Reshaping a nanobody against a carbohydrate binding X2 domain

The target, a carbohydrate binding X2 domain-containing protein from Bacillota: MRINKKILLTVSPETATFDLNTDGDSYADVVLTVAVSNGTVTIGDIYNGETKLTKVAHYTETGGKVTLLKAYLETLTEADYTIKIETSQGNVTAIVKVVDTTEEV

The starting binder, a 118-residue nanobody: QVQLQESGGGLVQAGGSLRLSCAASGYSGSPSWMGWYRQAPGKEREFVAAITSDGTTYYADSVKGRFTISRDNAKNTVYLQMNSLKPEDTAVYYCAAGFRGDPSGLYWGQGTQVTVSS

Here is the predicted structure of the unmutated complex.
Amino acid sequence: MRINKKILLTVSPETATFDLNTDGDSYADVVLTVAVSNGTVTIGDIYNGETKLTKVAHYTETGGKVTLLKAYLETLTEADYTIKIETSQGNVTAIVKVVDTTEEV
Amino acid sequence: QVQLQESGGGLVQAGGSLRLSCAASGYSGSPSWMGWYRQAPGKEREFVAAITSDGTTYYADSVKGRFTISRDNAKNTVYLQMNSLKPEDTAVYYCAAGFRGDPSGLYWGQGTQVTVSS
């Protein structure tokens, strides 16, 4: 963390993977943690691309911890999705990669 | 076309109970997510309860312990059992559902009025 007068706003991880393979380790909620270097941050609206997400249908939020729900992520096709999180301290973005490692039999 | 039809709203005295139902039609699969939101006059729409296809439930703190959500996957129907109702539960209750393969958003019902008198 830098020591200066400017607030540093971050999201961790900046890239996450969701796997449509129901037997896989990444078939689970995706957690994006928003942090600020000084002061507090409140989470506003969240978007997948241009689509505004709806609380609990798509995500839950507590104290800067944004949880994208498996029930939402499994509606998506394989692609990389830009998740924008609006906050009281500015916007951050993360990439959610939706993949499908389901084995063919 | 997907349609959500709420039923079971009405007028009830404080301390009473109501059971809301919402049936989804026009879609051949099961919703991955179904839930309830409510909006009182002069307030923002707020989350009430939801249930996923695997049976995981979510509740707003204001209703936890009083409301119970359940679903019948064979009928694509969600139920909200509302017990110990309070005047502050007065609102229009909206059913919402999300479906696999439809990432653009939720489908919404037209709403059903719940009025709790003191």

The target's site combines a loop from Thr54 to His58 with a helical stretch bearing Lys70, Ala71, Tyr72, Glu74 and Thr75. Leu20 and Tyr27 lie nearby. All structures and outcomes here come from computer models of the complex, not from measurements.

Each variant is compared with the parent, the best design so far. Substitutions are always in the binder, and the residues they contact are the target's. Numbering is sequential along each chain, not by an antibody scheme.

1. Problem: What do Ser53Phe in CDR2 and Gly98Leu and Gly105Thr in CDR3 do? Ser53 grazes target Glu74, Gly105 grazes His58, and Gly98 has no lasting contact. Solution: The variant comes out far ahead in the prediction and becomes the parent. Leu98 rests against target His58 and Tyr72, while Phe53 and Thr105 find no regular partner. Leucine plausibly fills space that glycine leaves empty, though the three changes share the credit.

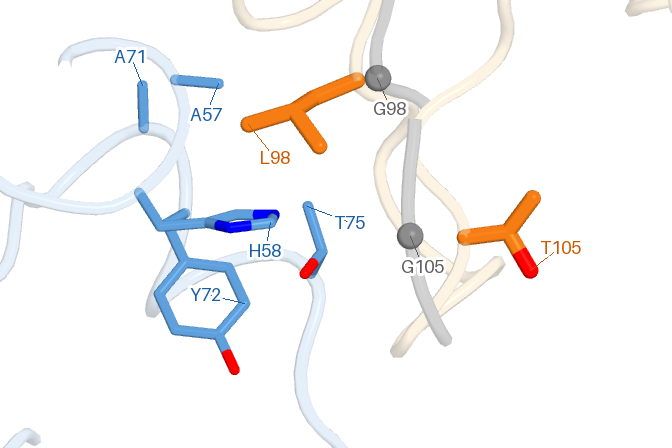
Gly98Leu and Gly105Thr near target His58, Tyr72 and Thr75, with old side chains gray, new ones orange and target residues blue. The close-ups each come from a single predicted structure, whose polar contacts are dashed; a bond that most other predictions lack is treated as absent in the text.

2. Problem: How do Asp54Glu and Asp102Gly fare? In CDR2, Asp54 forms a salt bridge with target Lys70; in CDR3, Asp102 skims Thr75. Solution: This pair is superior by the score and carries forward. Glu54 keeps the bridge, and backbone hydrogen bonds appear from binder Gly101 to target Glu74 and from binder Ser104 to His58, although Leu98 loosens its contact. Gly102 may let the loop settle differently.

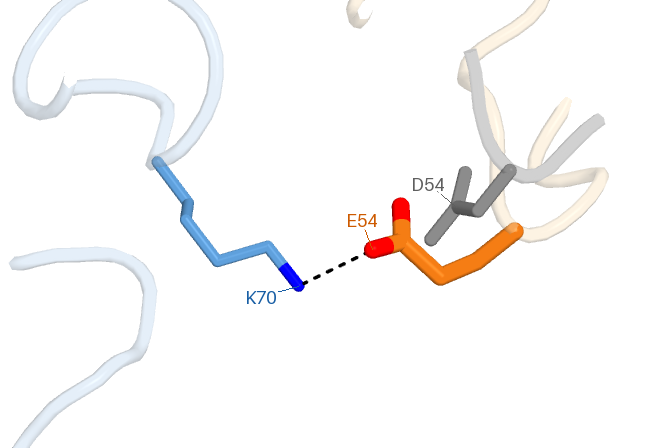
Asp54Glu beside target Lys70.

3. Problem: What follows from Gly102Arg, Pro103Val and Ser104Thr in CDR3? Gly102 and Pro103 brush target Thr75. Ser104 hydrogen bonds to Thr75, touches Tyr72 and bonds to His58 through its backbone. Solution: The variant comes out behind in the prediction. Arg102 reaches target Thr77 and Thr104 leans on Thr75 and Leu76, but the hydrogen bonds from binder positions 101 and 104 disappear. The added contacts probably fail to compensate.

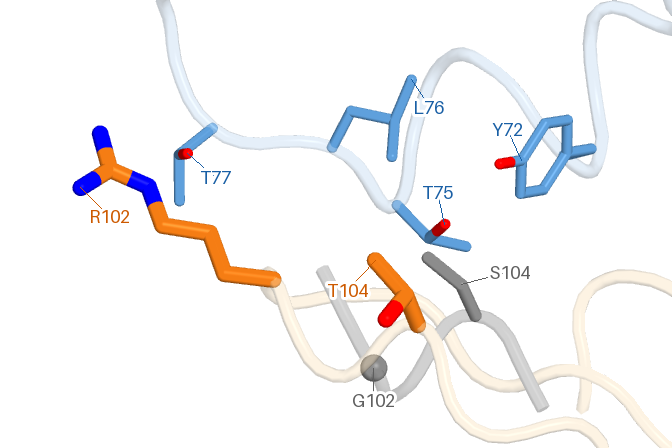
Ser104Thr and Gly102Arg with target Tyr72, Thr75, Leu76 and Thr77.

4. Problem: What happens with Ser32His and Ser104Arg? Ser32, in CDR1, sits against target Ala71, and Ser104 contacts His58, Tyr72 and Thr75. Solution: By the score, the result is far inferior. His32 only skims target Glu74 and Thr75, Arg104 has no stable partner, and the salt bridge to Lys70 breaks. Larger side chains at these close contacts may push the binder out of position.

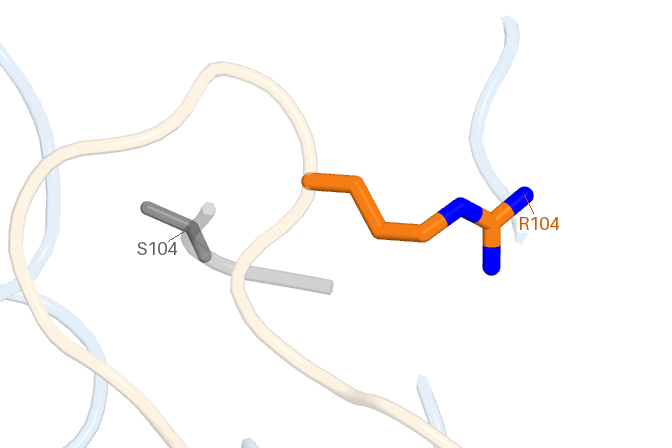
Ser104Arg, with the old binder overlaid on the new pose and no target residue near enough to draw.

5. Problem: Where do Leu98Pro and Ser104Asp lead? Leu98 lies loosely beside target Ala57, His58, Ala71 and Tyr72, while Ser104 bonds to His58 and Thr75. Solution: The prediction puts this variant far behind, and its placement is too uncertain to assign contacts. Proline could distort CDR3, and aspartate could be costly to bury, but both explanations are conjecture.

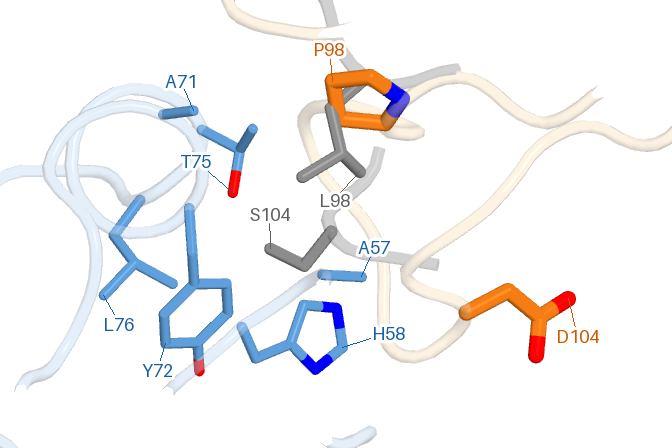
Ser104Asp and Leu98Pro overlaid on the earlier design's pose, near target His58, Tyr72 and Thr75.

6. Problem: What about Gly101Arg, Gly102Tyr and Ser104Thr? Gly101 shares a backbone hydrogen bond with target Glu74, Gly102 grazes Thr75, and Ser104 bonds to His58 and Thr75. Solution: The variant is inferior by the score. Arg101 keeps the backbone bond, touches target Leu20 and forms a salt bridge with target Asp100. Thr104, however, retains none of serine's hydrogen bonds, which may outweigh those gains.

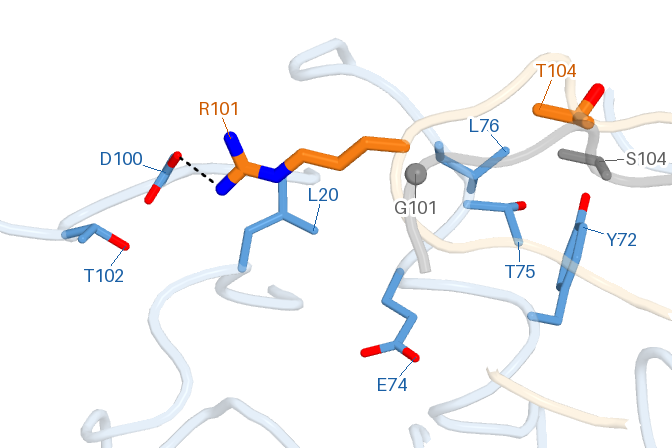
Ser104Thr and Gly101Arg with target Leu20, Glu74, Leu76 and Asp100.

7. Problem: How does the binder respond to Ala50Ile, Arg100Lys and Ser104Gly? Ala50, in CDR2, brushes target Val56. Arg100, in CDR3, forms a salt bridge with Glu74 and a hydrogen bond to the Leu20 backbone, while Ser104 contacts His58, Tyr72 and Thr75. Solution: It falls far behind in the prediction. Lys100 merely touches target Thr75, and Gly104 keeps only the backbone bond to His58. Binder Trp33 also loses Val56, perhaps crowded by Ile50.

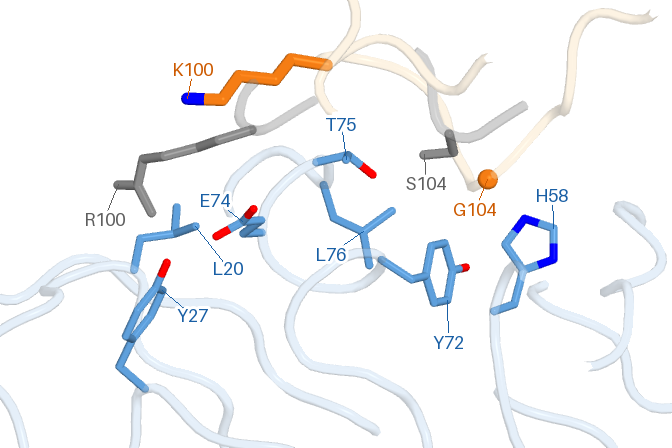
Ser104Gly and Arg100Lys with target Leu20, His58, Glu74 and Thr75.

8. Problem: What comes of Glu54Asp and Arg100Lys, which both preserve charge? The old residues form salt bridges with target Lys70 and Glu74, respectively. Solution: The score rates the variant inferior. Both bridges fade to glancing contacts, and the bond to the target's Leu20 backbone goes. Lysine probably cannot match arginine's broad guanidinium group, which can engage two partners at once.

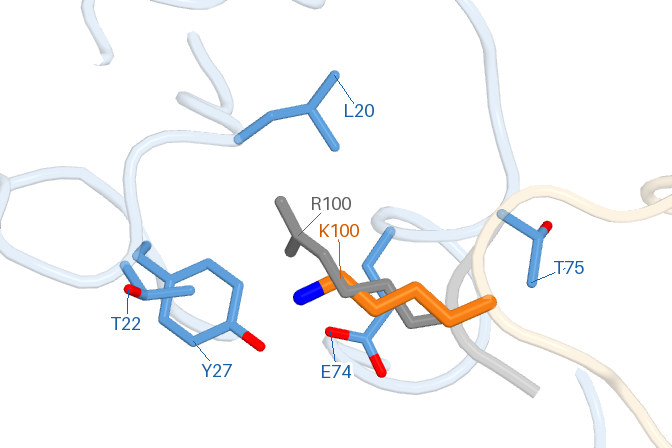
Arg100Lys with target Leu20, Glu74 and Thr75.

9. Problem: What is the effect of Ser32His and Trp33Ile in CDR1? Ser32 touches target Ala71; Trp33 covers Val56, Ala57 and Ala71 and hydrogen bonds to the Val56 backbone. Solution: This variant comes out far behind in the prediction. His32 gains a hydrogen bond to target Glu74, but Ile33 loses Val56 and the Lys70 bridge breaks. Isoleucine lacks tryptophan's wide ring and its hydrogen bond donor, a likely part of the cost.

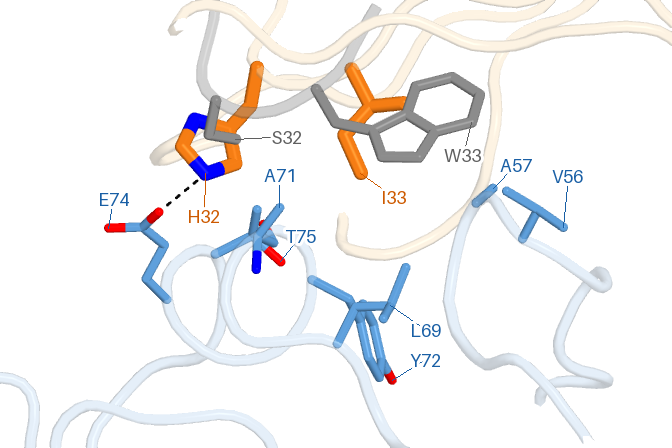
Trp33Ile and Ser32His with target Val56, Ala57, Ala71 and Glu74.

10. Problem: How do Ser32Leu and Ser104Trp compare with the two serines? Ser32 meets target Ala71, and Ser104 meets His58, Tyr72 and Thr75. Solution: They are far inferior by the score. Trp104 spreads over target Asn48, Thr51, Leu53, Tyr72 and Leu76 but has no bond to Thr75. Leu32 shifts from Ala71 to Glu74, and binder Gly101 loses its backbone bond. The extra bulk seems to disturb the neighboring fit.

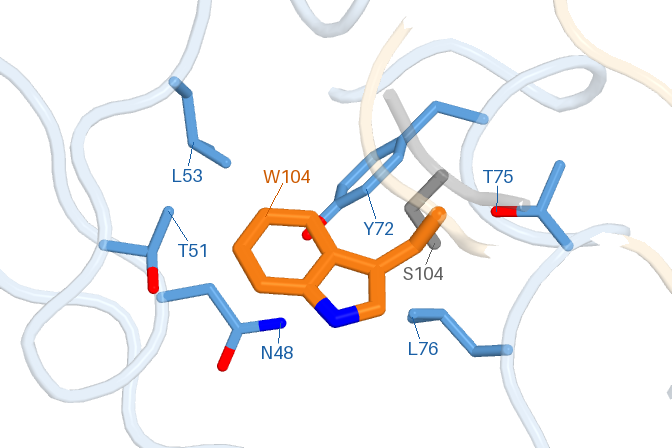
Ser104Trp among target Asn48, Thr51, Leu53, Tyr72 and Leu76.

11. Problem: What do Glu54Tyr, Leu98Arg and Arg100Ser bring? Glu54 pairs with target Lys70, Leu98 lies near Ala57 and Tyr72, and Arg100 pairs with Glu74. Solution: The variant lands far behind in the prediction, with no reliable placement on the target. Removing both salt bridge partners while putting a charge in leucine's place is a plausible cause.

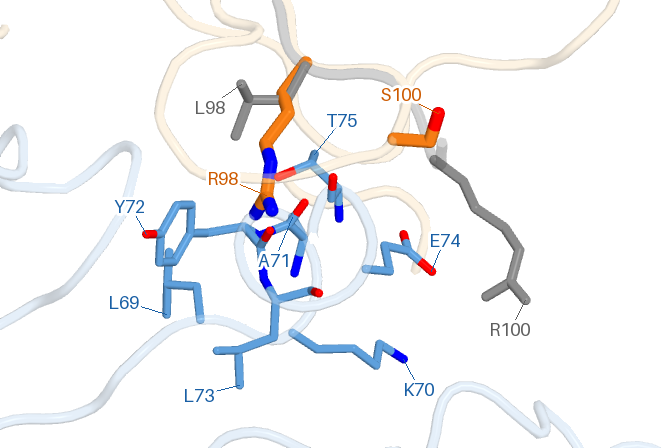
Leu98Arg and Arg100Ser overlaid on the earlier design's pose, near target Ala71, Tyr72 and Glu74.

12. Problem: How do Ser30Pro, Glu54Asp and Ser104Arg play out? Ser30, in CDR1, has no regular partner, Glu54 pairs with target Lys70, and Ser104 bonds to His58 and Thr75. Solution: The combination is far inferior by the score. Pro30 adds no contact and Asp54 keeps the bridge. Arg104 gives up serine's contacts to lie against target Tyr81, making it the likeliest source of the decline.

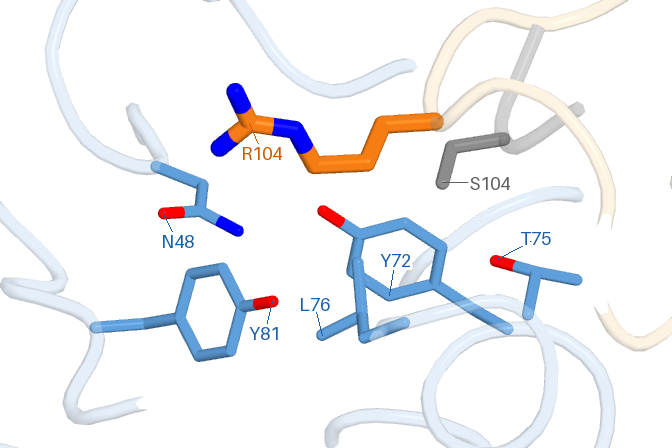
Ser104Arg with target Tyr72, Thr75 and Tyr81.

13. Problem: What results from Ser32Asn, Arg100Lys and Gly101Ala? Ser32 touches target Ala71, Arg100 engages Leu20 and Glu74, and Gly101 bonds to the Glu74 backbone. Solution: The prediction places the variant behind. Asn32 hydrogen bonds to target Ala71 and Glu74, but Lys100 touches Glu74 without a salt bridge and Ala101 loses contact. The CDR3 losses apparently exceed the CDR1 gains.

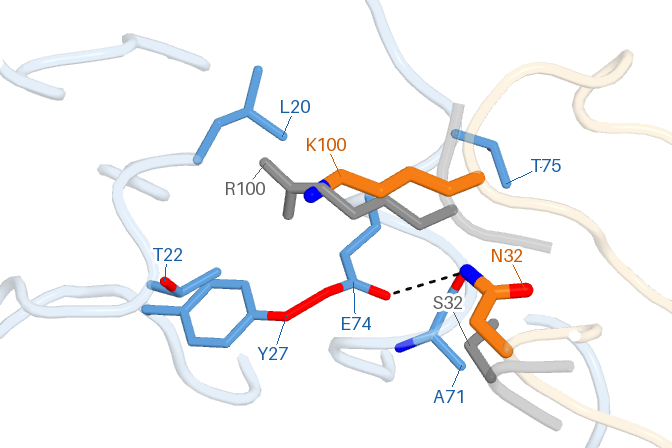
Arg100Lys and Ser32Asn with target Leu20, Ala71 and Glu74.

14. Problem: What changes with Tyr58His and Pro103Ser? Binder Tyr58, in CDR2, rests on target Val56 and Thr60, and Pro103 skims Thr75. Solution: The variant is far inferior by the score. The binder's new His58 only grazes Val56, and binder Gly101 and Ser104 lose their bonds to Glu74 and Thr75. The smaller ring likely covers less surface, while losing proline may loosen CDR3.

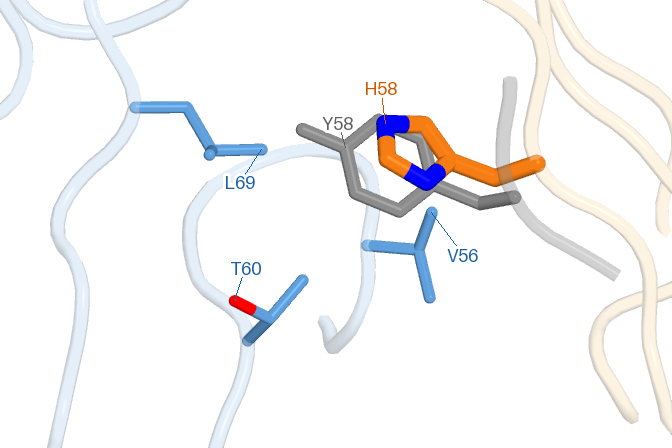
Binder Tyr58His with target Val56, Thr60 and Leu69.

15. Problem: How does Ser32Trp fare alongside Arg100Lys? Ser32 lies against target Ala71, and Arg100 links Leu20 and Glu74. Solution: The pair comes out far behind in the prediction. Trp32 lies on target Glu74 and Thr75, which Lys100 hardly reaches, and binder Trp33 and Tyr58 both lose Val56. The large ring may lever the binder off that loop.

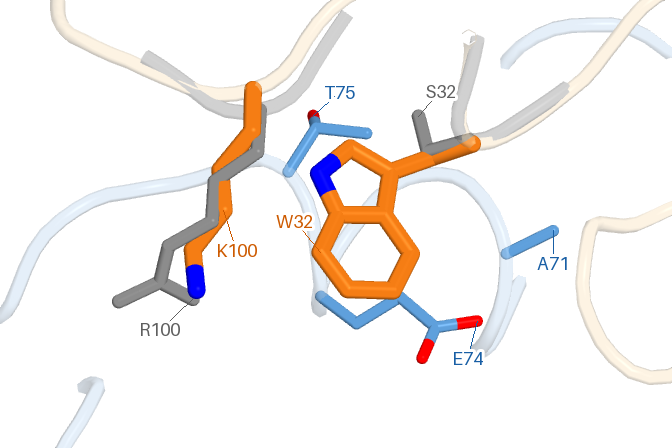
Arg100Lys and Ser32Trp near target Ala71, Glu74 and Thr75, with the old binder overlaid on the new pose.

16. Problem: What happens with Ser30Arg and Glu54Asp? Ser30 has no lasting contact, and Glu54 pairs with target Lys70. Solution: The variant is superior by the score and becomes the parent. Arg30 hydrogen bonds to target Tyr27 and forms another salt bridge to Glu74, while Asp54 keeps Lys70. Arginine's reach probably explains the gain, since the shorter acid adds no new contact.

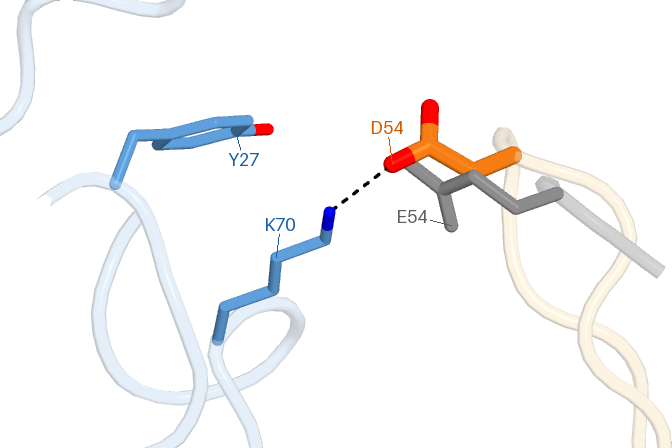
Glu54Asp with target Lys70 and Tyr27.

17. Problem: What do Ser32Asp and Phe99Asp do? Ser32 now touches target Ala71 and Glu74 and bonds to the Ala71 backbone; Phe99, in CDR3, brushes Thr75. Solution: In the prediction, the variant is far behind. Asp99 still only brushes Thr75, but Asp32 puts a negative charge beside target Glu74, and binder Arg100 and Gly101 lose their bonds to the target backbone. Charge repulsion is the likely problem.

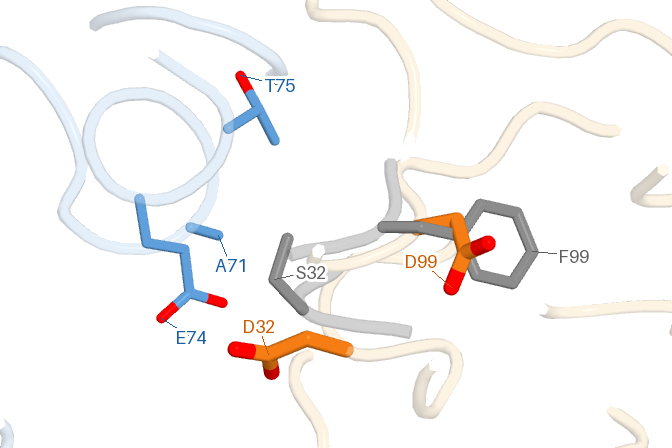
Ser32Asp and Phe99Asp with target Ala71, Glu74 and Thr75.

18. Problem: What follows from Phe99Ile and Gly102Met? Both old CDR3 residues make only light contact with target Thr75. Solution: The variant comes out ahead in the prediction and is kept. Both new residues remain marginal. Binder Arg100 gains contact with target Leu20 and binder Tyr37 bonds to the Ala57 backbone, while Gly101 and Ser104 lose their backbone bonds. These mixed shifts do not clearly explain the gain.

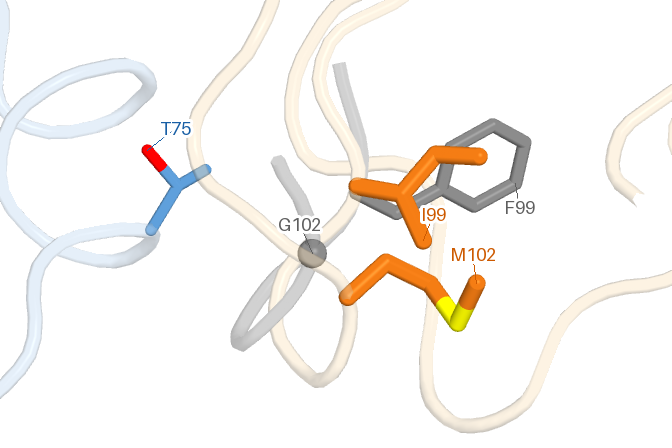
Phe99Ile and Gly102Met beside target Thr75.

The best design overall is variant 18, which carries Ser30Arg, Ser53Phe, Gly98Leu, Phe99Ile, Asp102Met and Gly105Thr. It is far superior to the start by the score, with a confidently modeled interface.

Its sequence: QVQLQESGGGLVQAGGSLRLSCAASGYSGRPSWMGWYRQAPGKEREFVAAITFDGTTYYADSVKGRFTISRDNAKNTVYLQMNSLKPEDTAVYYCAALIRGMPSTLYWGQGTQVTVSS

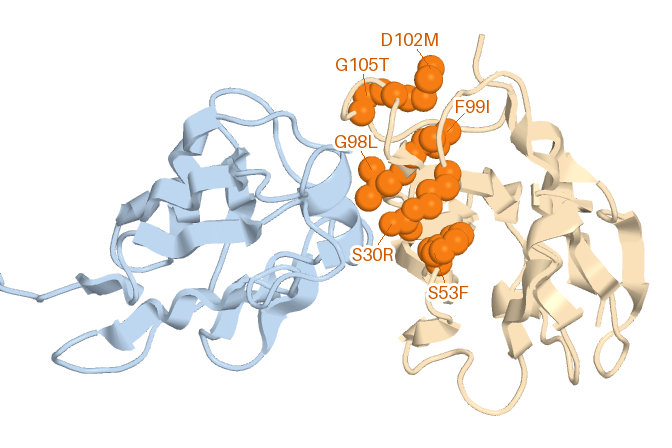
The final complex, with the target pale blue, the binder pale orange and side chains that differ from the start as orange spheres.

What does this target want from a binder? The predictions favor aromatic cover for target Val56, supplied by binder Trp33, Tyr58 and framework Phe47, with framework Tyr37 bonding to the same loop's backbone. Binder Leu98 and Leu106 add nonpolar contact around target Ala57. Charges should complement the helical stretch: arginines at binder positions 30 and 100 for target Glu74, and either acid at 54 for target Lys70.

The predictions also favor small, polar serines at binder positions 32 and 104, against target Ala71 and Thr75. Every variant replacing either falls behind, as does every variant with lysine at 100, although each carries other substitutions too. They argue against bulk at those serines, smaller side chains at binder positions 33 and 58, and negative charge beside target Glu74.